# Editing an antibody against a Streptomyces ABM domain-containing protein

Target, an ABM domain-containing protein from Streptomyces: MAEKFVQIIAFETDRIDEMRTLATDIDRRFGGMQHGPTYQAVLKDKSKDDRYYEVLEFASLEAAGRSRHDPGARAFAERMAALCTSPPSFIECDLLESSRPS

Starting antibody Fv: VH: EVQLVQSGAEVKKPGASVKVSCKASGYTFGYSFMHWVRQAPGQGLEWIGYIPVLAGKATYRRKFQGRVTMTADTSTSTVYMELSSLRSEDTAVYYCARWVFEDDIWILLYWGQGTLVTVSS VL: DVQVTQSPSSLSASVGDRVTITCRSSQSVPLRNSNNDLSWYLHKPGKAPQLLIYEITTLNSGVPDRFSGSGSGTDFTLTISSLQPEDFATYYCQQYDNHIITFGQGTKVEIK

A model of the two together, with the target as the first chain:
């Protein structure tokens, strides 16, 4: 199986609107990146106040690595962490399978 | 260049409080989590806790809960650690350390020079 | 709470010797988890602690390649392949687990 790379970011913030604004600004600044994510979702944990997950899918680990070394992406990560009440957790995964049932 | 400069040595009596400062420069102060770690004479390193500088909600090791308070002052780029009800076993060198996210891992990369706190009657 | 135990407490060695320090954690350290990690530090009298290795095996920038880390699960090792005079220090392993930091008790390395 071809292995796409998935990163899951678990974070806690009471400033989610500021986080969304930051994310929008970064997307505008870095839109069209060659090695950007092929899928992105932001999830709110319904069972825990202020807890969120971001799921990022990349074509490969190499693509994620190139995206991560961008100076703007480094600055975004630092500013994103500053809006959190605890250090974000980053979980790296291989995508074993995916589907979209109708 | 990142620098963390701590306040000078302190001598305190048992039962008193001490407040150690850590002034940061060379980076955007609000973009960090600041830790405090101590080493008593003849002992190893002991983690006390951390504060997310902007959010201001500190996390402390259970041993220190109720005796330690960490605060941050963004106008002076300074973090403080106050330890109350001092005992002789609180004699130690106290370090501040900046938590940096590197290669998807949180590491204590930058450290202050240390502050000796001596508790003696 | 996580407990981290180092062995030995101290050792003496000559320049050029291979030195091995072990670290055992009461909780497993998974690979590539930013919420659980094992690191090694060097600490000399009168100086701030210095990060040597993080994520079990990754050398911090500027750390000589004579230092290496290995291990998995609950058992970890710091190795100095050829001890140098400047390596006289106390070495600490450190586990980060869910926002809590725990240091081992330290291993003092003395050079003859």
């Amino acid at each position: 199986m071809a292995e796409k790379f998935v990163q899951i970011i678990a974070f806690e913030t009471d400033r989610i609107d500021e986080m969304r604004t930051l994310a929008t600004d970064i997307d505008r600044r870095f839109g069209g990146m060659q090695h950007g994510p092929t899928y992105q979702a932001v999830l709110k944990d319904k069972s825990k106040d202020d807890r969120y997950y971001e799921v990022l899918e990349f074509a490969s680990l190499e693509a994620a690595g190139r995206s991560r070394h961008d100076p703007g992406a480094r600055a975004f990560a630092e500013r994103m962490a500053a809006l959190c009440t605890s250090p974000p957790s980053f979980i790296e995964c291989d995508l074993l399978e995916s589907s979209r049932p109708s | 260049e990142v620098q963390l400069v701590q306040s000078g040595a302190e001598v305190k009596k048992p039962g008193a409080s001490v407040k150690v400062s850590c002034k940061a420069s060379g980076y955007t102060f609000g973009y960090s989590f600041m830790h405090w770690v101590r080493q008593a004479p003849g002992q190893g390193l002991e983690w006390i806790g951390y504060i997310p500088v902007l959010a201001g909600k500190a996390t402390y090791r259970r041993k220190f809960q109720g005796r330690v308070t960490m605060t941050a002052d963004t106008s002076t780029s300074t973090v403080y650690m106050e330890l109350s009800s001092l005992r002789s076993e609180d004699t130690a060198v106290y370090y501040c350390a900046r938590w940096v996210f590197e290669d998807d891992i949180w590491i204590l990369l930058y450290w202050g020079q240390g502050t000796l706190v001596t508790v003696s009657s | 709470d996580v407990q981290v135990t180092q062995s030995p407490s101290s050792l003496s060695a000559s320049v050029g010797d291979r030195v091995t320090i072990t670290c055992r954690s009461s909780q497993s350290v998974p690979l590539r988890n930013s919420n659980n990690d094992l690191s090694w530090y060097l600490h000399k009298p009168g100086k701030a602690p210095q990060l040597l290795i993080y994520e079990i095996t990754t050398l911090n920038s500027g750390v000589p390649d004579r230092f290496s880390g290995s291990g998995s699960g609950t058992d970890f090792t710091l190795t100095i392949s050829s001890l140098q005079p400047e390596d006289f220090a106390t070495y600490y392993c450190q586990q980060y687990d869910n926002h809590i930091i725990t240091f081992g008790q330290g291993t003092k390395v003395e050079i003859k």

The site runs from a target helix bearing Glu78, Arg79, Ala81 and Ala82, through the Cys84–Pro88 loop, to strand residues Ser89, Phe90 and Glu92. Target Gln7 and Arg68 also take part. Numbering is sequential along each chain. All structures and binding effects here are computed, not measured.

## 1. Heavy-chain Phe33 to Met

Problem: This CDR-H1 ring rests against target Ala81, Ser86 and Pro87. Is the methionine variant predicted to bind more tightly than the start?

Solution: No, about as tightly. Methionine still reaches Ala81 and Pro87, apparently enough to match the ring. Phenylalanine stays.

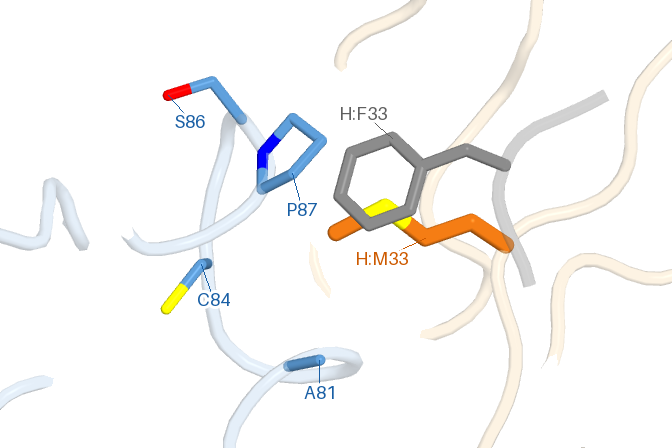
Heavy-chain Phe33 (gray) to Met (orange), with target Ala81, Ser86 and Pro87 (blue). Here and below, any dashes link polar atoms that lie close in one sampled model; only those that persist from model to model count as bonds in the text.

## 2. Light-chain Arg32 to Lys

Problem: This CDR-L1 arginine forms a salt bridge with target Glu92. Is lysine predicted to strengthen binding?

Solution: No, it appears comparable. Lysine touches Glu92 without the bridge, suggesting that a nearby positive charge suffices. Arginine stays.

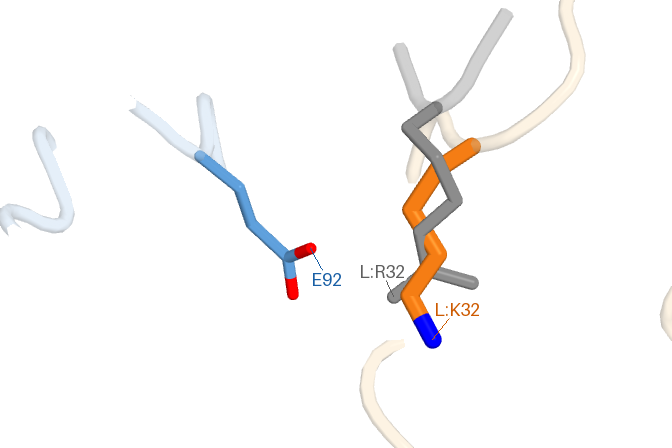
Light-chain Arg32 to Lys beside target Glu92.

## 3. Heavy-chain Gly30 to Met, Tyr31 to Glu and Arg98 to Pro

Problem: In CDR-H1, Gly30 grazes target Ala82, while Tyr31 contacts target Glu78, Arg79 and Ala82, hydrogen-bonding to Arg79. Arg98 in CDR-H3 has no lasting target contact. What's the verdict?

Solution: Neutral. Predicted binding is essentially unchanged, and none is kept. Heavy-chain Glu31 retains only target Glu78 and the other positions gain nothing, so the lost helix contacts may matter little.

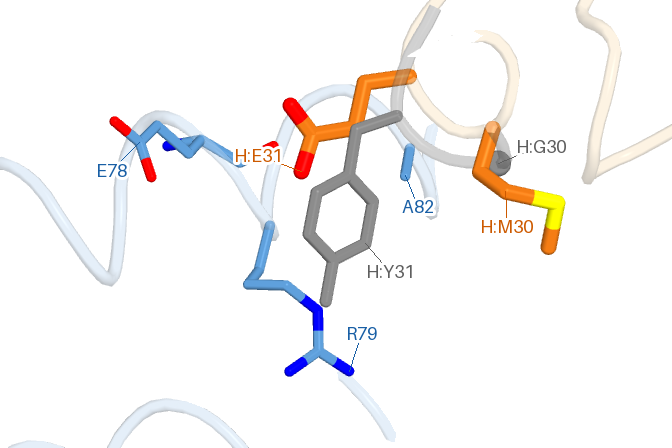
Heavy-chain Tyr31 to Glu and Gly30 to Met near target Glu78, Arg79 and Ala82.

## 4. Heavy-chain Phe101 to Tyr

Problem: This CDR-H3 ring lies against target Phe90. Does tyrosine tighten modelled binding?

Solution: No, it is about as tight. The Phe90 contact persists, and the added hydroxyl finds no target partner. The edit is dropped.

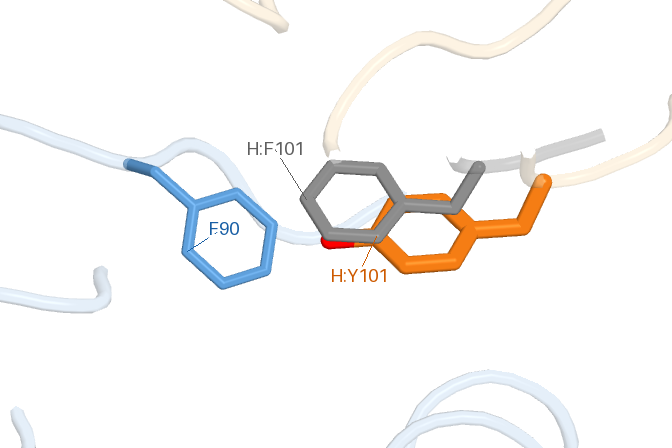
Heavy-chain Phe101 to Tyr beside target Phe90.

## 5. Heavy-chain Phe33 to Tyr

Problem: The phenylalanine touches target Ala81, Ser86 and Pro87. Is the tyrosine variant predicted to bind more strongly?

Solution: Yes, it appears stronger and becomes the best design so far. The ring keeps its contacts, and tyrosine adds hydrogen bonds to the target backbone at Ala81, Cys84 and Ser86. Its hydroxyl probably satisfies backbone groups left exposed where the helix ends.

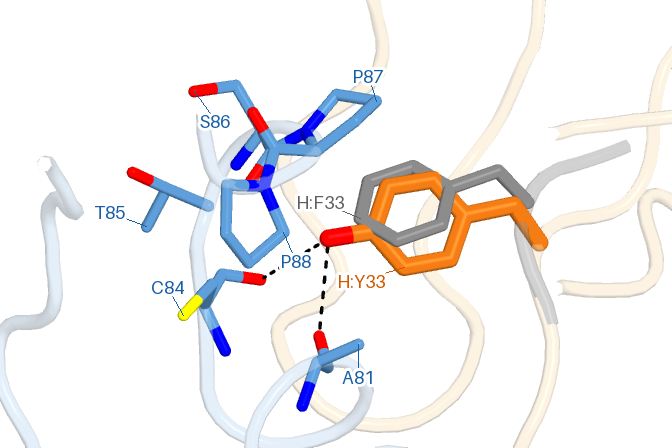
Heavy-chain Phe33 to Tyr with target Ala81, Cys84, Ser86 and Pro87.

## 6. Heavy-chain Tyr31 to Asn and light-chain His99 to Asn

Problem: The tyrosine contacts target Glu78 and Arg79, and the CDR-L3 histidine meets target Ser86 and Pro87. What's the verdict?

Solution: Neutral, with similar computed binding, so neither is kept. Heavy-chain Asn31 preserves the hydrogen bond to target Arg79, while light-chain Asn99 only brushes the loop. A new contact between heavy-chain Lys57 and target Thr85 may compensate.

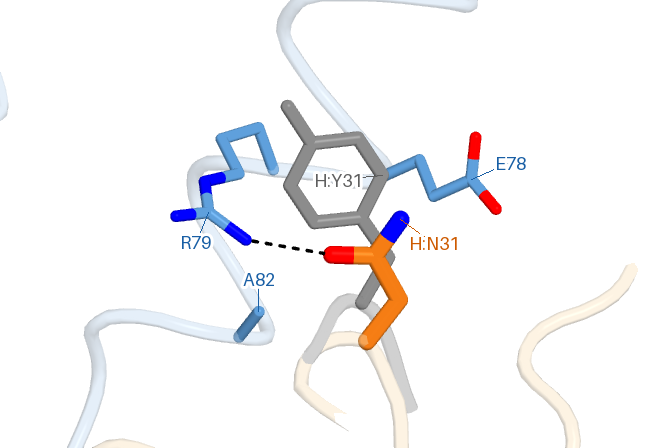
Heavy-chain Tyr31 to Asn near target Glu78, Arg79 and Ala82.

## 7. Heavy-chain Tyr33 to Asn and light-chain Tyr96 to Phe

Problem: Heavy-chain Tyr33 bonds to the target backbone, while Tyr96 in CDR-L3 skims target Pro87. Is this variant expected to bind more tightly than the best design so far?

Solution: No, less tightly, and both edits are dropped. Asparagine loses the backbone bonds, and phenylalanine makes no stable target contact. Asparagine's short reach is the likelier cause, though the edits are not separated.

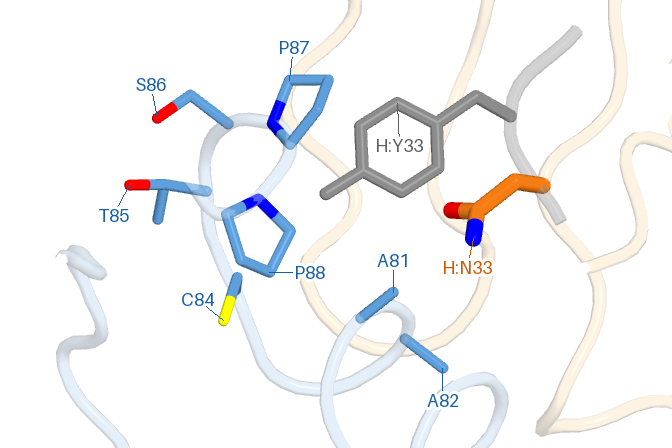
Heavy-chain Tyr33 to Asn with target Ala81, Ala82, Cys84 and Ser86.

## 8. Heavy-chain Ala55 to Val and Phe101 to Leu

Problem: The CDR-H2 alanine touches target Thr85, and the phenylalanine meets target Ala77 and Phe90. What's the verdict?

Solution: Favourable: predicted binding improves, and both carry forward. Valine reaches target Leu83 as well as Thr85, leucine retains Phe90, and heavy-chain Asp103 gains a salt bridge to target Arg68. Extra nonpolar burial may help, but neither edit earns sole credit.

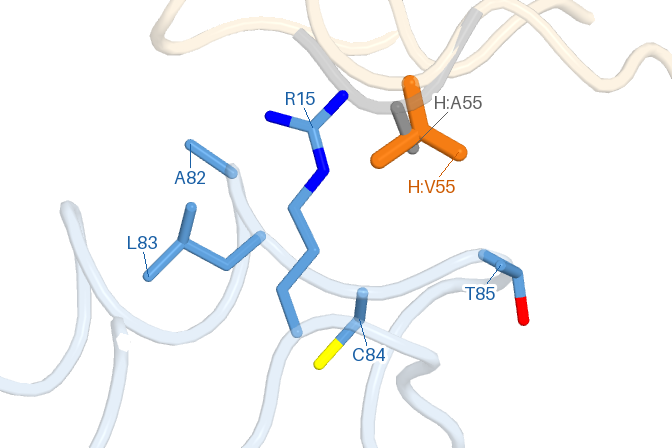
Heavy-chain Ala55 to Val near target Leu83 and Thr85.

## 9. Light-chain Asn35 to Asp

Problem: This CDR-L1 asparagine sits against target Ser89. What's the verdict on aspartate?

Solution: Favourable: modelled binding improves, and the edit is kept. Aspartate adds a hydrogen bond to Ser89, plausibly because a carboxylate is a stronger acceptor than an amide. Elsewhere, heavy-chain Arg98 pairs with target Glu78 and some hydrogen bonds disappear, so the cause may not be purely local.

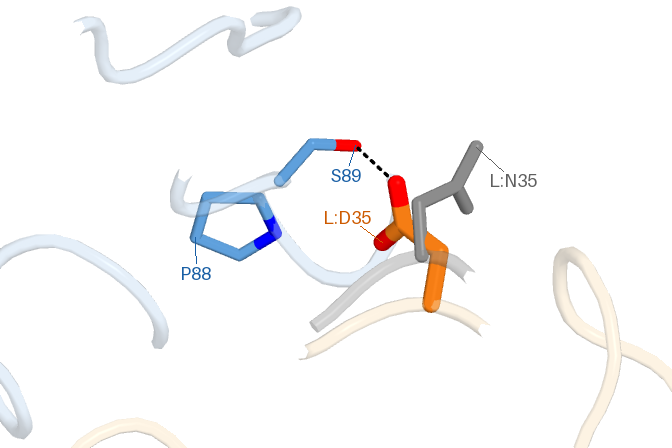
Light-chain Asn35 to Asp beside target Pro88 and Ser89.

## 10. Heavy-chain Tyr33 to Leu and Leu101 to Phe

Problem: The tyrosine bonds to target Ala81, Cys84 and Ser86, and the leucine touches target Ala77 and Phe90. Does this pair tighten predicted binding?

Solution: No, it is far weaker, and neither is kept. Heavy-chain Leu33 loses the bonds and scarcely reaches target Ala81, while heavy-chain Phe101 still meets target Phe90. Losing both ring and hydroxyl probably dominates, although the reversion may contribute.

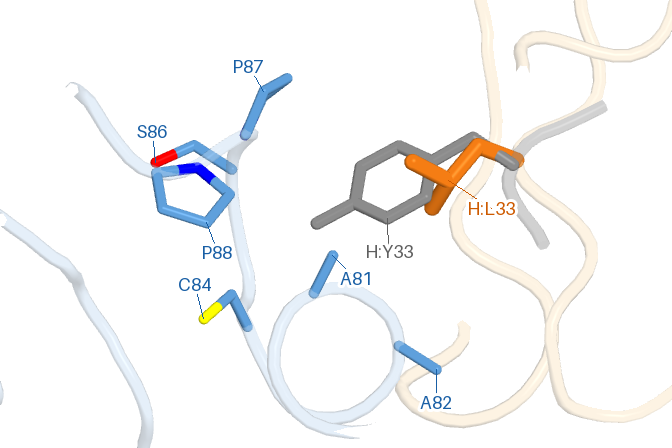
Heavy-chain Tyr33 to Leu with target Ala81, Cys84, Ser86 and Pro87.

## 11. Heavy-chain Tyr33 to His

Problem: Besides its backbone bonds, the tyrosine presses against target Ala81, Ser86 and Pro87. Is histidine predicted to strengthen binding?

Solution: No, it appears weaker, so tyrosine stays. Histidine keeps only the Ala81 bond and the Pro87 contact. Its smaller ring seems unable to span the same backbone groups.

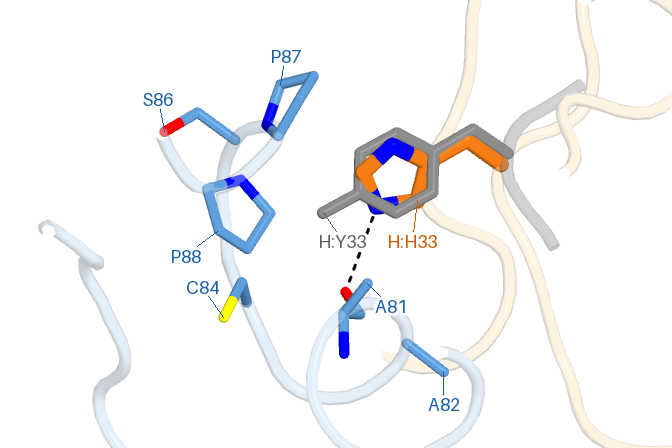
Heavy-chain Tyr33 to His with target Ala81, Cys84, Ser86 and Pro87.

## 12. Heavy-chain Pro52 to Ala and Trp99 to Met, light-chain Leu31 to Lys

Problem: The CDR-H2 proline grazes target Cys84 and Thr85, the CDR-H3 tryptophan rests on target Pro87, and the CDR-L1 leucine has no consistent target contact. What's the verdict?

Solution: Favourable: computed binding improves, and all three carry forward. Alanine settles against Thr85, methionine only skims Pro87, and lysine finds no steady partner. Removing proline may let CDR-H2 fit more closely, as heavy-chain Tyr50 now reaches target Ser86, but individual contributions remain unknown.

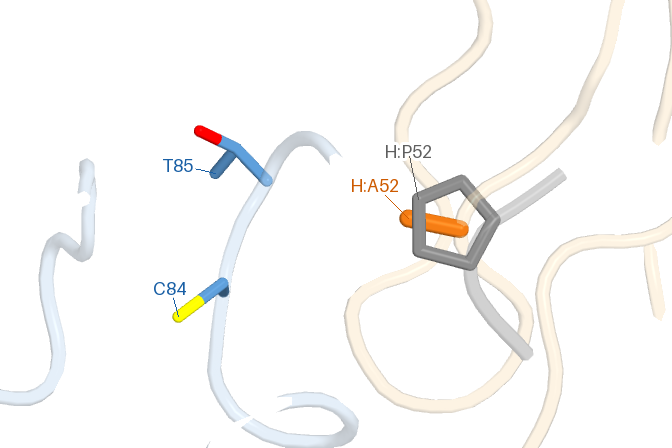
Heavy-chain Pro52 to Ala beside target Cys84 and Thr85.

## 13. Heavy-chain Tyr33 to Glu

Problem: The tyrosine now bonds to the target backbone at Ala81 and Ser86 and touches Pro87. Is the glutamate variant expected to bind more tightly?

Solution: No, far less tightly, and it is dropped. Its placement is too uncertain to read contacts from. A carboxylate cannot donate hydrogen bonds to backbone carbonyls and is costly to bury, which could explain the result.

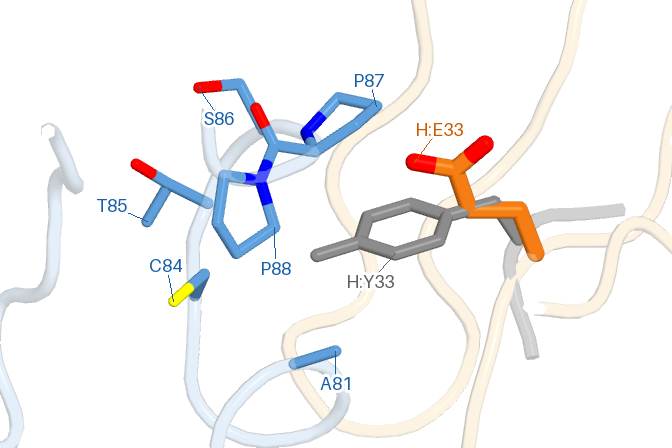
Heavy-chain Tyr33 to Glu with target Ala81, Ser86 and Pro87.

## 14. Heavy-chain Ala52 to Ser and Val55 to Phe

Problem: Both residues touch target Thr85, and the valine also meets target Arg15 and Leu83. Is this variant predicted to bind more strongly?

Solution: No, it appears weaker, and neither edit is kept. Phenylalanine adds target Cys84, but serine hardly reaches the loop, and heavy-chain Tyr50, Leu54 and Lys57 lose contacts even as others form. The bulky ring may displace its neighbours, or serine may be too polar.

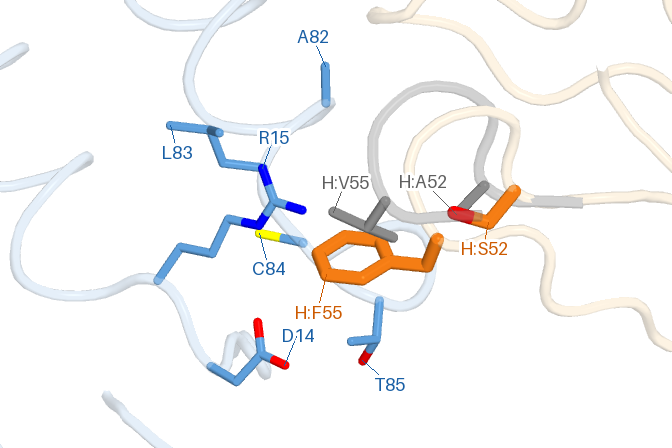
Heavy-chain Ala52 to Ser and Val55 to Phe near target Arg15, Leu83, Cys84 and Thr85.

## 15. Heavy-chain Tyr31 to Asn

Problem: The tyrosine lies along target Glu78, Arg79 and Ala82, hydrogen-bonding to Arg79. What's the verdict on this edit alone?

Solution: Neutral. Predicted binding holds, and tyrosine stays. Asparagine touches only Glu78, again suggesting that the other helix contacts add little.

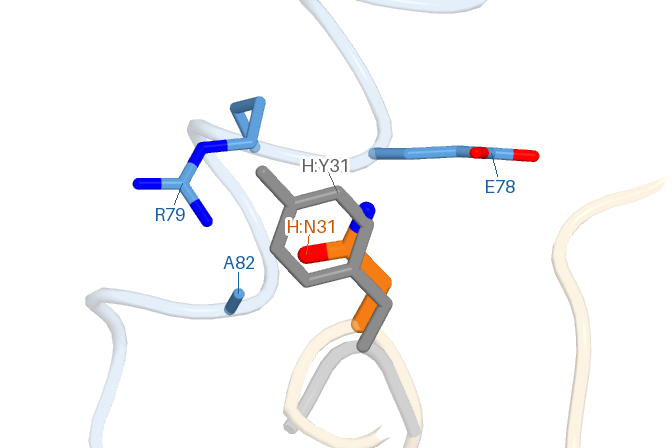
Heavy-chain Tyr31 to Asn beside target Glu78, Arg79 and Ala82.

## 16. Heavy-chain Gly30 to Thr and light-chain His99 to Phe

Problem: The glycine brushes target Ala82. The histidine contacts target Ser86 and Pro87, hydrogen-bonding to the latter's backbone. Does this pair tighten modelled binding?

Solution: No, it weakens, and both are dropped. Threonine still only brushes Ala82, while phenylalanine touches Pro87 but loses Ser86 and the bond. That polar loss is a plausible cause, though threonine cannot be excluded.

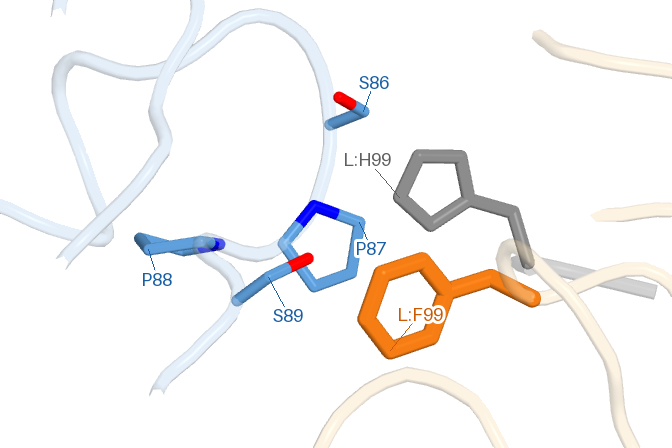
Light-chain His99 to Phe near target Ser86 and Pro87.

## What this target wants

Variant 12 is the overall best, predicted to bind far better than the start. It carries heavy-chain Tyr33, Ala52, Val55, Met99 and Leu101, with light-chain Lys31 and Asp35.

Final sequence: VH: EVQLVQSGAEVKKPGASVKVSCKASGYTFGYSYMHWVRQAPGQGLEWIGYIAVLVGKATYRRKFQGRVTMTADTSTSTVYMELSSLRSEDTAVYYCARMVLEDDIWILLYWGQGTLVTVSS VL: DVQVTQSPSSLSASVGDRVTITCRSSQSVPKRNSDNDLSWYLHKPGKAPQLLIYEITTLNSGVPDRFSGSGSGTDFTLTISSLQPEDFATYYCQQYDNHIITFGQGTKVEIK

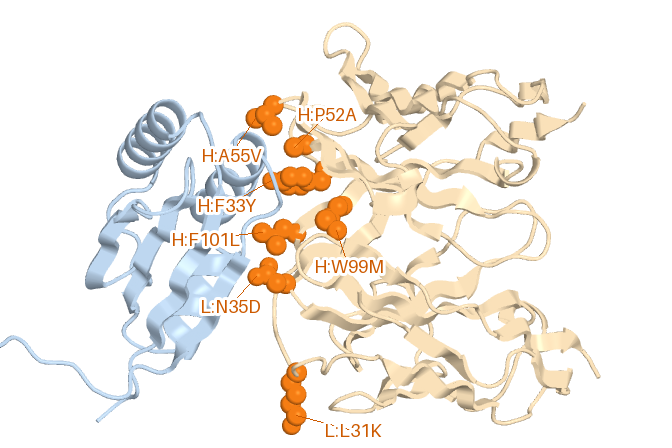
The final complex, with the target pale blue, the binder pale orange and side chains that differ from the start as orange spheres.

The predictions most clearly favour tyrosine at heavy-chain 33, with its ring against target Pro87 and its hydroxyl reaching the backbone at the helix's end. They also favour light-chain Asp35 as an acceptor for target Ser89. Combined edits support compact nonpolar residues at heavy-chain 52 and 55, near target Leu83 and Thr85, and a hydrophobic one at heavy-chain 101, against target Phe90.

Heavy-chain Trp106 covers target Pro87, Pro88 and Phe90, and heavy-chain Asp103 and Asp104 pair with target Arg68, though no variant tests them. Heavy-chain 31 tolerates smaller polar residues, and light-chain 32 accepts arginine or lysine.

The predictions argue against shorter or acidic replacements for heavy-chain Tyr33. More tentatively, they disfavour serine at heavy-chain 52 combined with a bulky ring at 55, and a nonpolar ring in place of light-chain His99.